Researcher: A lone aspartate sits on a helix at this site on our target, a PaaI family thioesterase.

The target sequence is MALVHHELCFGCGRTNLFGLLLELEASRPGGLTGRCFLKQDHQGPERGTAHDGVISAAVSDAMALACGPGAMARELHVELLGTAPVGTFLEIEAELAQGGEPSQPDAGELIQAVATASAEGRLVARARGVYGLPEPG

The starting 77-residue minibinder is MKVKIIIISRSGREVEAEFDIGKSLEEVLEEAKKWLEENYGDDPDYEEFENLLDAAIILAHHLRGDTEITEVRIRRR

Modelled complex:
Amino acid sequence: MALVHHELCFGCGRTNLFGLLLELEASRPGGLTGRCFLKQDHQGPERGTAHDGVISAAVSDAMALACGPGAMARELHVELLGTAPVGTFLEIEAELAQGGEPSQPDAGELIQAVATASAEGRLVARARGVYGLPEPG
Amino acid sequence: MKVKIIIISRSGREVEAEFDIGKSLEEVLEEAKKWLEENYGDDPDYEEFENLLDAAIILAHHLRGDTEITEVRIRRR
């Protein structure tokens, strides 16, 4: 089952040629694993390395997908631990944070997710996000 | 639409600011660069803060249309 916000989403959209084309799948309840290819167009100010904003967007998109359809980011916290070369895969893990998964969340409740991004076996980013769920109609 | 941006350098020095991400990305980045230079231009970590601020603004601006994003924090270790 493909996990996608919509076709043109920068993170996971299948038809956004400038995007990350993030490929995520369920690894366990509340958890996602996958990767995206870091293109030359994703370079930052250091030649040959991905822009920090690209890394941050990848983990943000993954956390949103872990939270479920319609999750809206309220806060994003990213810790940059290293750099990732373009021309390689960024490997991403995301999952719901403990204590951020009530048994029956009410409308408007906030949930948390965490994610990591790795390149060539090295951890390059760790992230946490706070998300709101849409209210039922 | 204003977002609080918090960036932290490797040395643990912290910068906090707000920017209106309802403007175009180019406008917000230019405003942020002027603000940072004006307030932190002589800071030993200025170049690191410039890079982190760009990343935080790009991320926040990318999310602006479909979320109620209020805070982006990026720390370099």
């Amino acid at each position: 089952m493909a996990l996608v916000h919509h076709e043109l989403c920068f993170g996971c959209g299948r038809t956004n040629l400038f995007g990350l084309l993030l490929e995520l799948e369920a690894s366990r309840p509340g958890g996602l694993t996958g990767r995206c290819f870091l293109k030359q167009d994703h370079q930052g100010p250091e030649r040959g390395t991905a822009h920090d904003g690209v890394i941050s967007a990848a983990v943000s998109d993954a956390m949103a997908l872990a939270c479920g359809p319609g999750a809206m980011a309220r806060e994003l916290h990213v810790e940059l631990l290293g750099t990732a070369p373009v021309g390689t895969f960024l490997e991403i893990e995301a999952e719901l944070a403990q204590g951020g998964e009530p048994s029956q969340p009410d409308a408007g409740e906030l949930i948390q997710a965490v994610a990591t991004a790795s390149a060539e076996g090295r951890l390059v980013a760790r992230a946490r996000g706070v998300y709101g769920l849409p209210e039922p109609g | 639409m204003k977002v609080k941006i918090i960036i932290i350098s490797r040395s643990g020095r912290e910068v906090e600011a707000e920017f209106d991400i309802g403007k175009s990305l180019e406008e917000v980045l230019e405003e942020a660069k002027k603000w940072l230079e004006e307030n932190y231009g002589d800071d030993p970590d200025y170049e690191e803060f410039e890079n982190l601020l760009d990343a935080a603004i790009i991320l926040a601006h990318h999310l602006r249309g479909d979320t109620e994003i209020t805070e982006v924090r990026i720390r370099r270790r």

How do they meet?

Modeller: The binder's third strand pairs with the target strand spanning R74 to L80, while its second helix lies against target D52, S56 and A57. All structures and outcomes here are computed, and experiments might disagree.

Researcher: Binder D66 grazes target M72, while E71 makes backbone hydrogen bonds with target R74 and L76, touches E75 and hydrogen-bonds to H77. Does D66Y+E71N cost us any binding?

Modeller: Yes, a large loss is predicted. Y66 reaches target H6, but N71 keeps only the L76 bond, which may loosen the strand pairing. The start remains the incumbent, our best design so far.

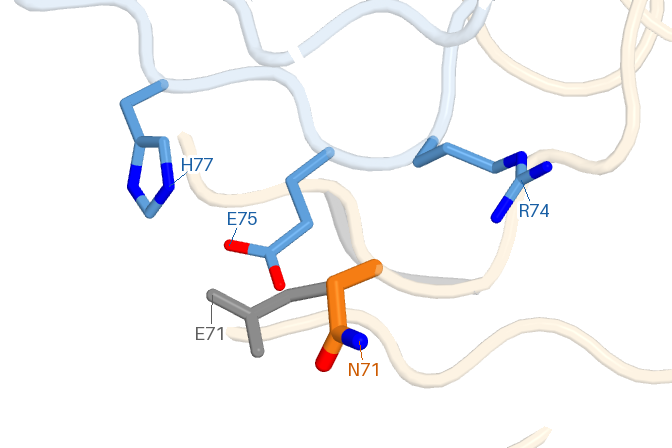
E71N is shown with target R74, E75 and H77, with the old side chain gray, the new one orange and target residues blue. Here and below, any dashes link polar atoms that lie close in one sampled model; a bond that most other predictions lack is treated as absent in the text.

Researcher: Binder I69 bonds to target A73's backbone and lies along A73 to L76. In what direction would I69M+E71D move binding?

Modeller: Downward, in the prediction. M69 only touches target A73, without the bond, and D71 loses H77 while staying near the negative E75. Either loss could be responsible.

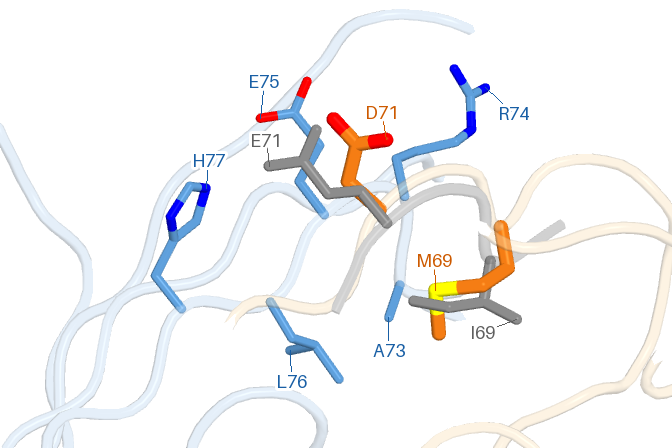
E71D and I69M are shown with target A73, R74, E75, L76 and H77.

Researcher: Binder L59 rests on target S56, A57 and L76, and T70 hydrogen-bonds to target R74's backbone. Rate L59I+T70K for affinity.

Modeller: Positive, as modelled, so this mutant becomes the incumbent. I59 keeps the same partners, and K70 keeps one backbone bond while bringing a like charge near target R74. These contacts don't explain the gain.

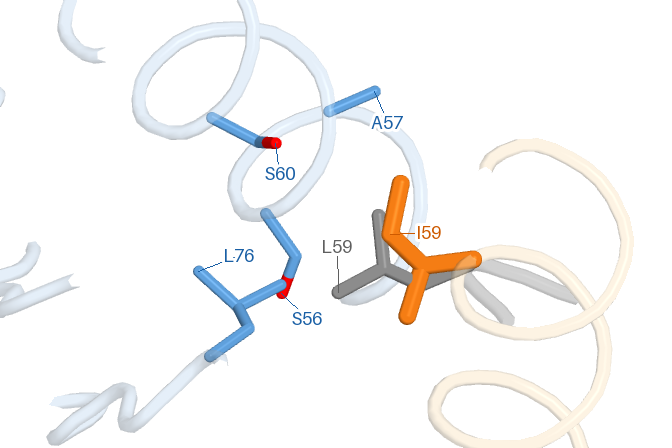
L59I is shown with target S56, A57, S60 and L76.

Researcher: Binder L52 brushes target D52 and L80, and K70 has that bond to R74. Does L52S+K70M cost anything?

Modeller: Yes, predicted binding falls. M70 keeps the bond, but S52 has no stable contact and binder N51 leaves target P45. Losing leucine's bulk may unsettle the helix, though neither mutation is tested alone.

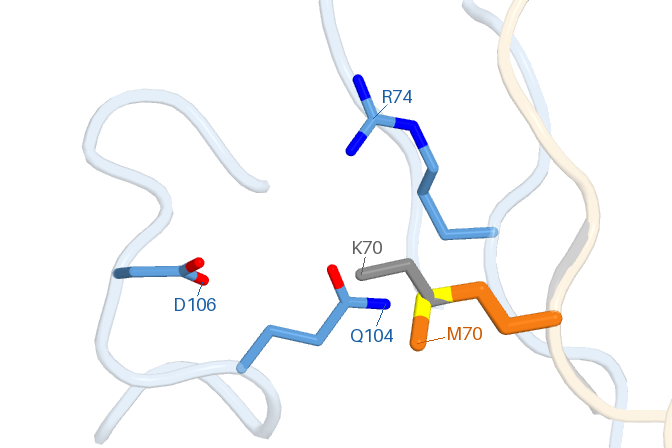
K70M is shown with target R74, Q104 and D106.

Researcher: Binder E68 skims target A73 and R74, while R73 pairs with target L76 and V78 and leans on H77. Which way, if any, does E68D+R73Q move binding?

Modeller: It is predicted to stay about level, so the incumbent stands. D68 rests against target R74, and Q73 preserves the arginine's contacts, suggesting that position needs no positive charge.

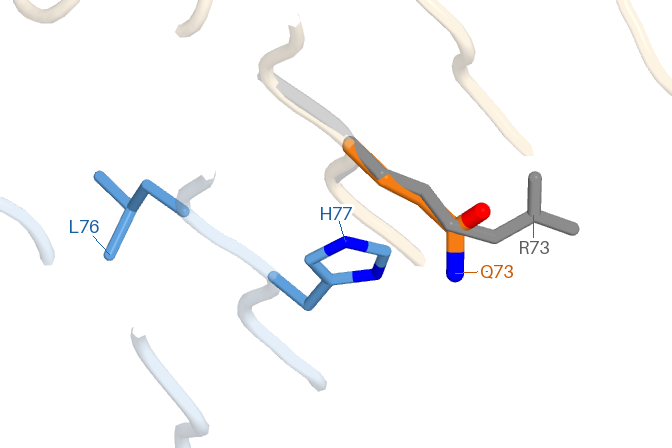
R73Q is shown with target L76 and H77.

Researcher: Binder E71 still sits near target E75, and both it and binder R73 contact target H77. How do you rate E71M+R73K?

Modeller: Positive for predicted affinity, and both mutations carry forward. The backbone bonds survive, M71 lies across target E75 and H77, and K73 lets go of H77. Replacing charge repulsion with packing plausibly helps, though the lysine may contribute.

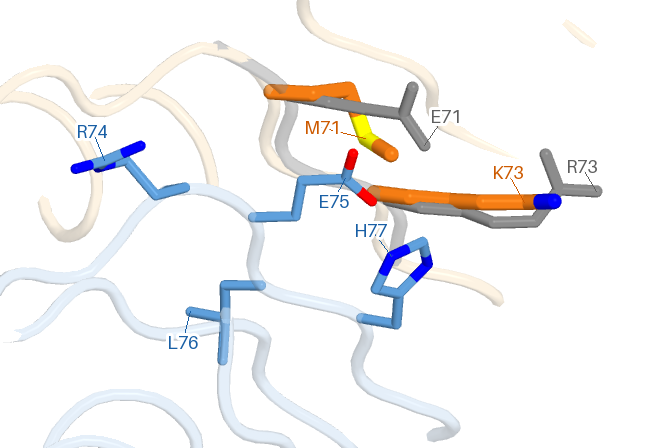
E71M and R73K are shown with target R74, E75, L76 and H77.

Researcher: Binder K70 bonds through its backbone to target R74, as K73 does to L76 and V78. Is there a cost to K70W+K73Y?

Modeller: Yes, modelled binding weakens. W70 spreads over target R74, E75, Q104, A107 and L110, and Y73 meets H77, but binder I69 loses its backbone bond to target A73. Accommodating the rings may displace the loop.

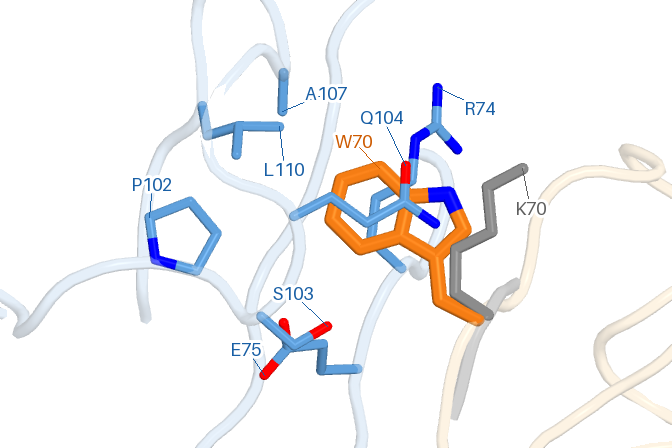
K70W is shown with target R74, E75, P102, S103, Q104, A107 and L110.

Researcher: Binder I74 sits against target V78 and L80, while L52 only just reaches target D52 and L80. Where does L52F+I74L take binding?

Modeller: Downward, by the prediction. F52 presses on both its neighbours, but L74 loses target L80. Binder I59 also loses target L76, and I69 its A73 bond, so the new shapes probably disturb the wider fit.

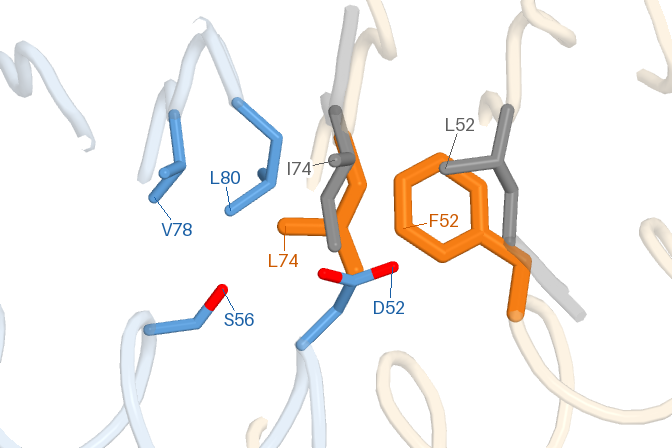
I74L and L52F are shown with target D52, S56, V78 and L80.

Researcher: Binder I58 lightly touches target H51, and K73 has just its backbone bonds. Rate I58L+K73R.

Modeller: Most likely null for predicted affinity, and the incumbent stays. Contacts are unchanged at both positions, consistent with binder position 73 working mainly through its backbone.

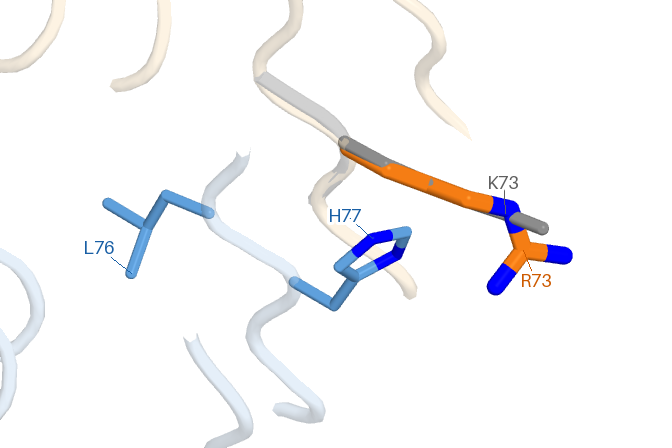
K73R is shown with target L76 and H77.

Researcher: Binder A55 nestles against target D52, and R75 pairs with target V78 and L80. Does A55S+R75Y cost binding?

Modeller: Yes, the computed loss is large. Yet S55 adds a hydrogen bond to target G53's backbone, and Y75 adds packing on V78 and E79 plus a hydrogen bond to E79. The contacts don't account for it, though burying a hydroxyl or removing positive charge near E79 might.

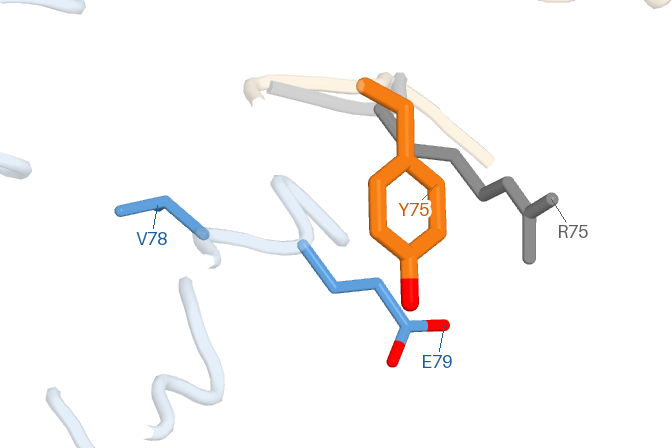
R75Y is shown with target V78 and E79.

Researcher: Binder R77 forms a salt bridge with target E79, touches L81 and bonds to L80's backbone, while I74 contacts V78 and L80. In what direction does I74V+R77L move binding?

Modeller: Sharply downward, as modelled. V74 and L77 retain the packing partners and backbone bond, but the salt bridge disappears. That is the likelier cause, although the smaller valine could also matter.

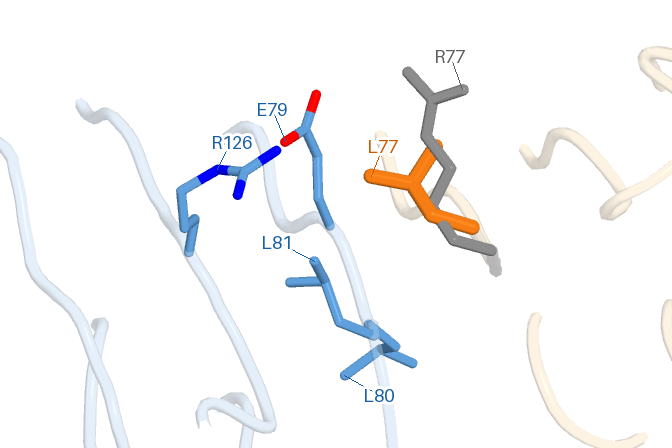
R77L is shown with target E79, L80, L81 and R126.

Researcher: Binder V72 touches target L76, and A55 lies against target D52. What is your rating of A55R+V72I?

Modeller: Strongly negative for expected affinity. The binder can't be placed reliably, so there are no new contacts to read. Arginine may simply be too large for alanine's space, despite the nearby opposite charge.

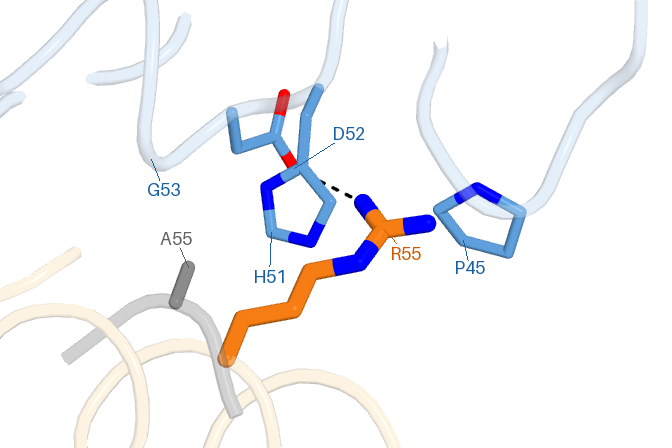
A55R is shown with target P45, H51, D52 and G53.

Researcher: Binder T67 rests on target M72, and R76 forms a salt bridge with target D52. Do we give up anything with T67D+R76T?

Modeller: Yes, a great deal of predicted binding. D67 finds no lasting partner, and T76 merely grazes target L80. Losing the charge pair and the methionine contact probably weakens both ends of the interface.

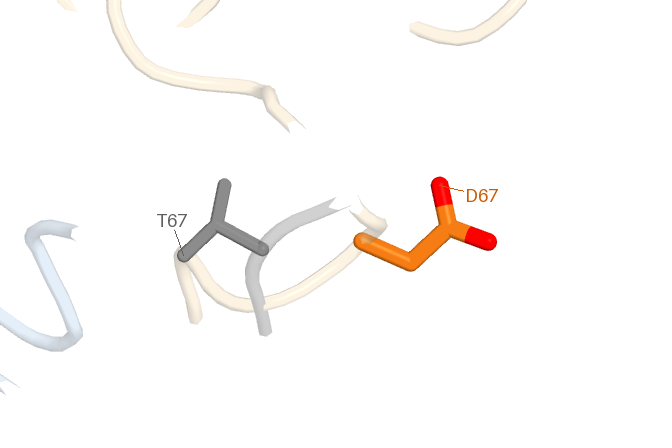
T67D is shown with the old binder laid onto the new pose and no target residue close enough to draw.

Researcher: In the incumbent, T67 touches target M72 and E68 forms a salt bridge with target R74. Which way does T67P+E68A move binding?

Modeller: Upward, in the prediction, making this mutant the incumbent. P67 contacts target M72 and R74, A68's backbone hydrogen-bonds to R74, and binder H62 settles against target F10. Proline may stiffen the loop in a useful shape, outweighing the lost salt bridge and binder I69's lost backbone bond.

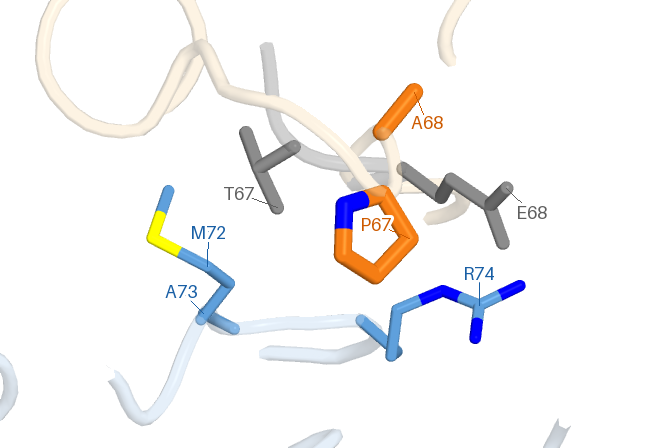
T67P and E68A are shown with target M72, A73 and R74.

Researcher: Binder I69 now lies on target A73 and R74, and R75 still pairs with target V78 and L80. Rate I69V+R75N.

Modeller: Negative, with a large predicted drop. Both new residues keep those contacts, so the cause is unclear. Asparagine suits strands poorly and, like tyrosine earlier, removes a positive charge, either of which might matter.

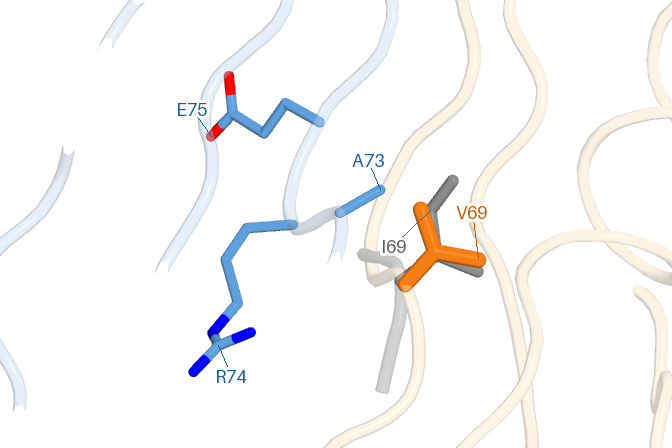
I69V is shown with target A73, R74 and E75.

Researcher: Binder A68 has its hydrogen bond to target R74, and L52 brushes target D52 and L80. Does L52M+A68V carry a cost?

Modeller: Yes, modelled binding falls steeply. V68 loses the bond and only skims target A73 and R74, while M52 keeps just a faint touch on D52. A branched side chain beside proline may distort the loop, though the methionine could share the blame.

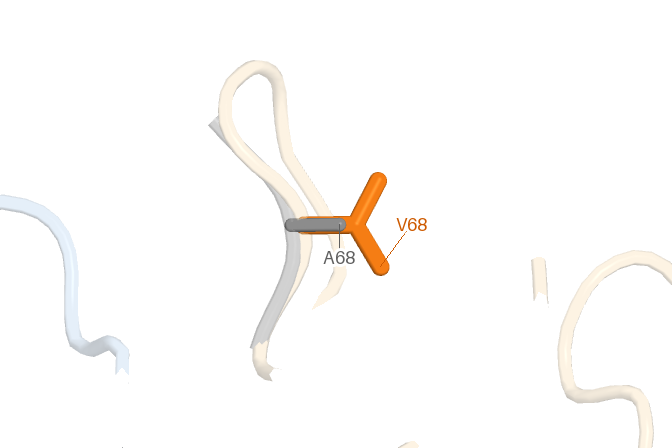
A68V is shown with no target residue close enough to draw.

Researcher: Which design comes out best overall?

Modeller: The one carrying L59I+T67P+E68A+T70K+E71M+R73K, with a confidently modelled interface and far better predicted binding than the start.

Its sequence is MKVKIIIISRSGREVEAEFDIGKSLEEVLEEAKKWLEENYGDDPDYEEFENLLDAAIIIAHHLRGDPAIKMVKIRRR

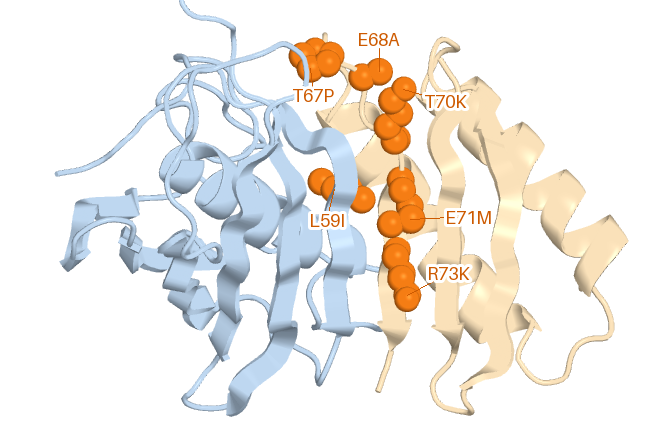
The whole final complex is shown with the target pale blue, the binder pale orange and side chains that differ from the start as orange spheres.

Researcher: What does this target want from a binder?

Modeller: The predictions favor backbone pairing from binder positions 70, 71, 73, 75 and 77 to target R74, L76, V78 and L80. They also favor keeping the binder's three terminal arginines, with R76 bridging to target D52 and R77 to target E79. Binder position 71 suits methionine, lying uncharged over target E75 and H77, while 73 appears to accept lysine, arginine or glutamine.

In the binder's loop, they favor proline at 67, alanine at 68 and isoleucine at 69, against target M72 to R74. On its helix, they favor a small alanine at 55 against target D52, isoleucine at 59 against S56, A57 and L76, and leucine retained at 52. Binder D54 and H62 add contacts with target H51 and F10, and binder I74 covers target L80.

Because the mutations come in pairs, these individual preferences are inferences. The predictions argue against bulk at binder 55 or 70, short polar residues at 71, and trading backbone bonds or the terminal arginines for extra side-chain contact.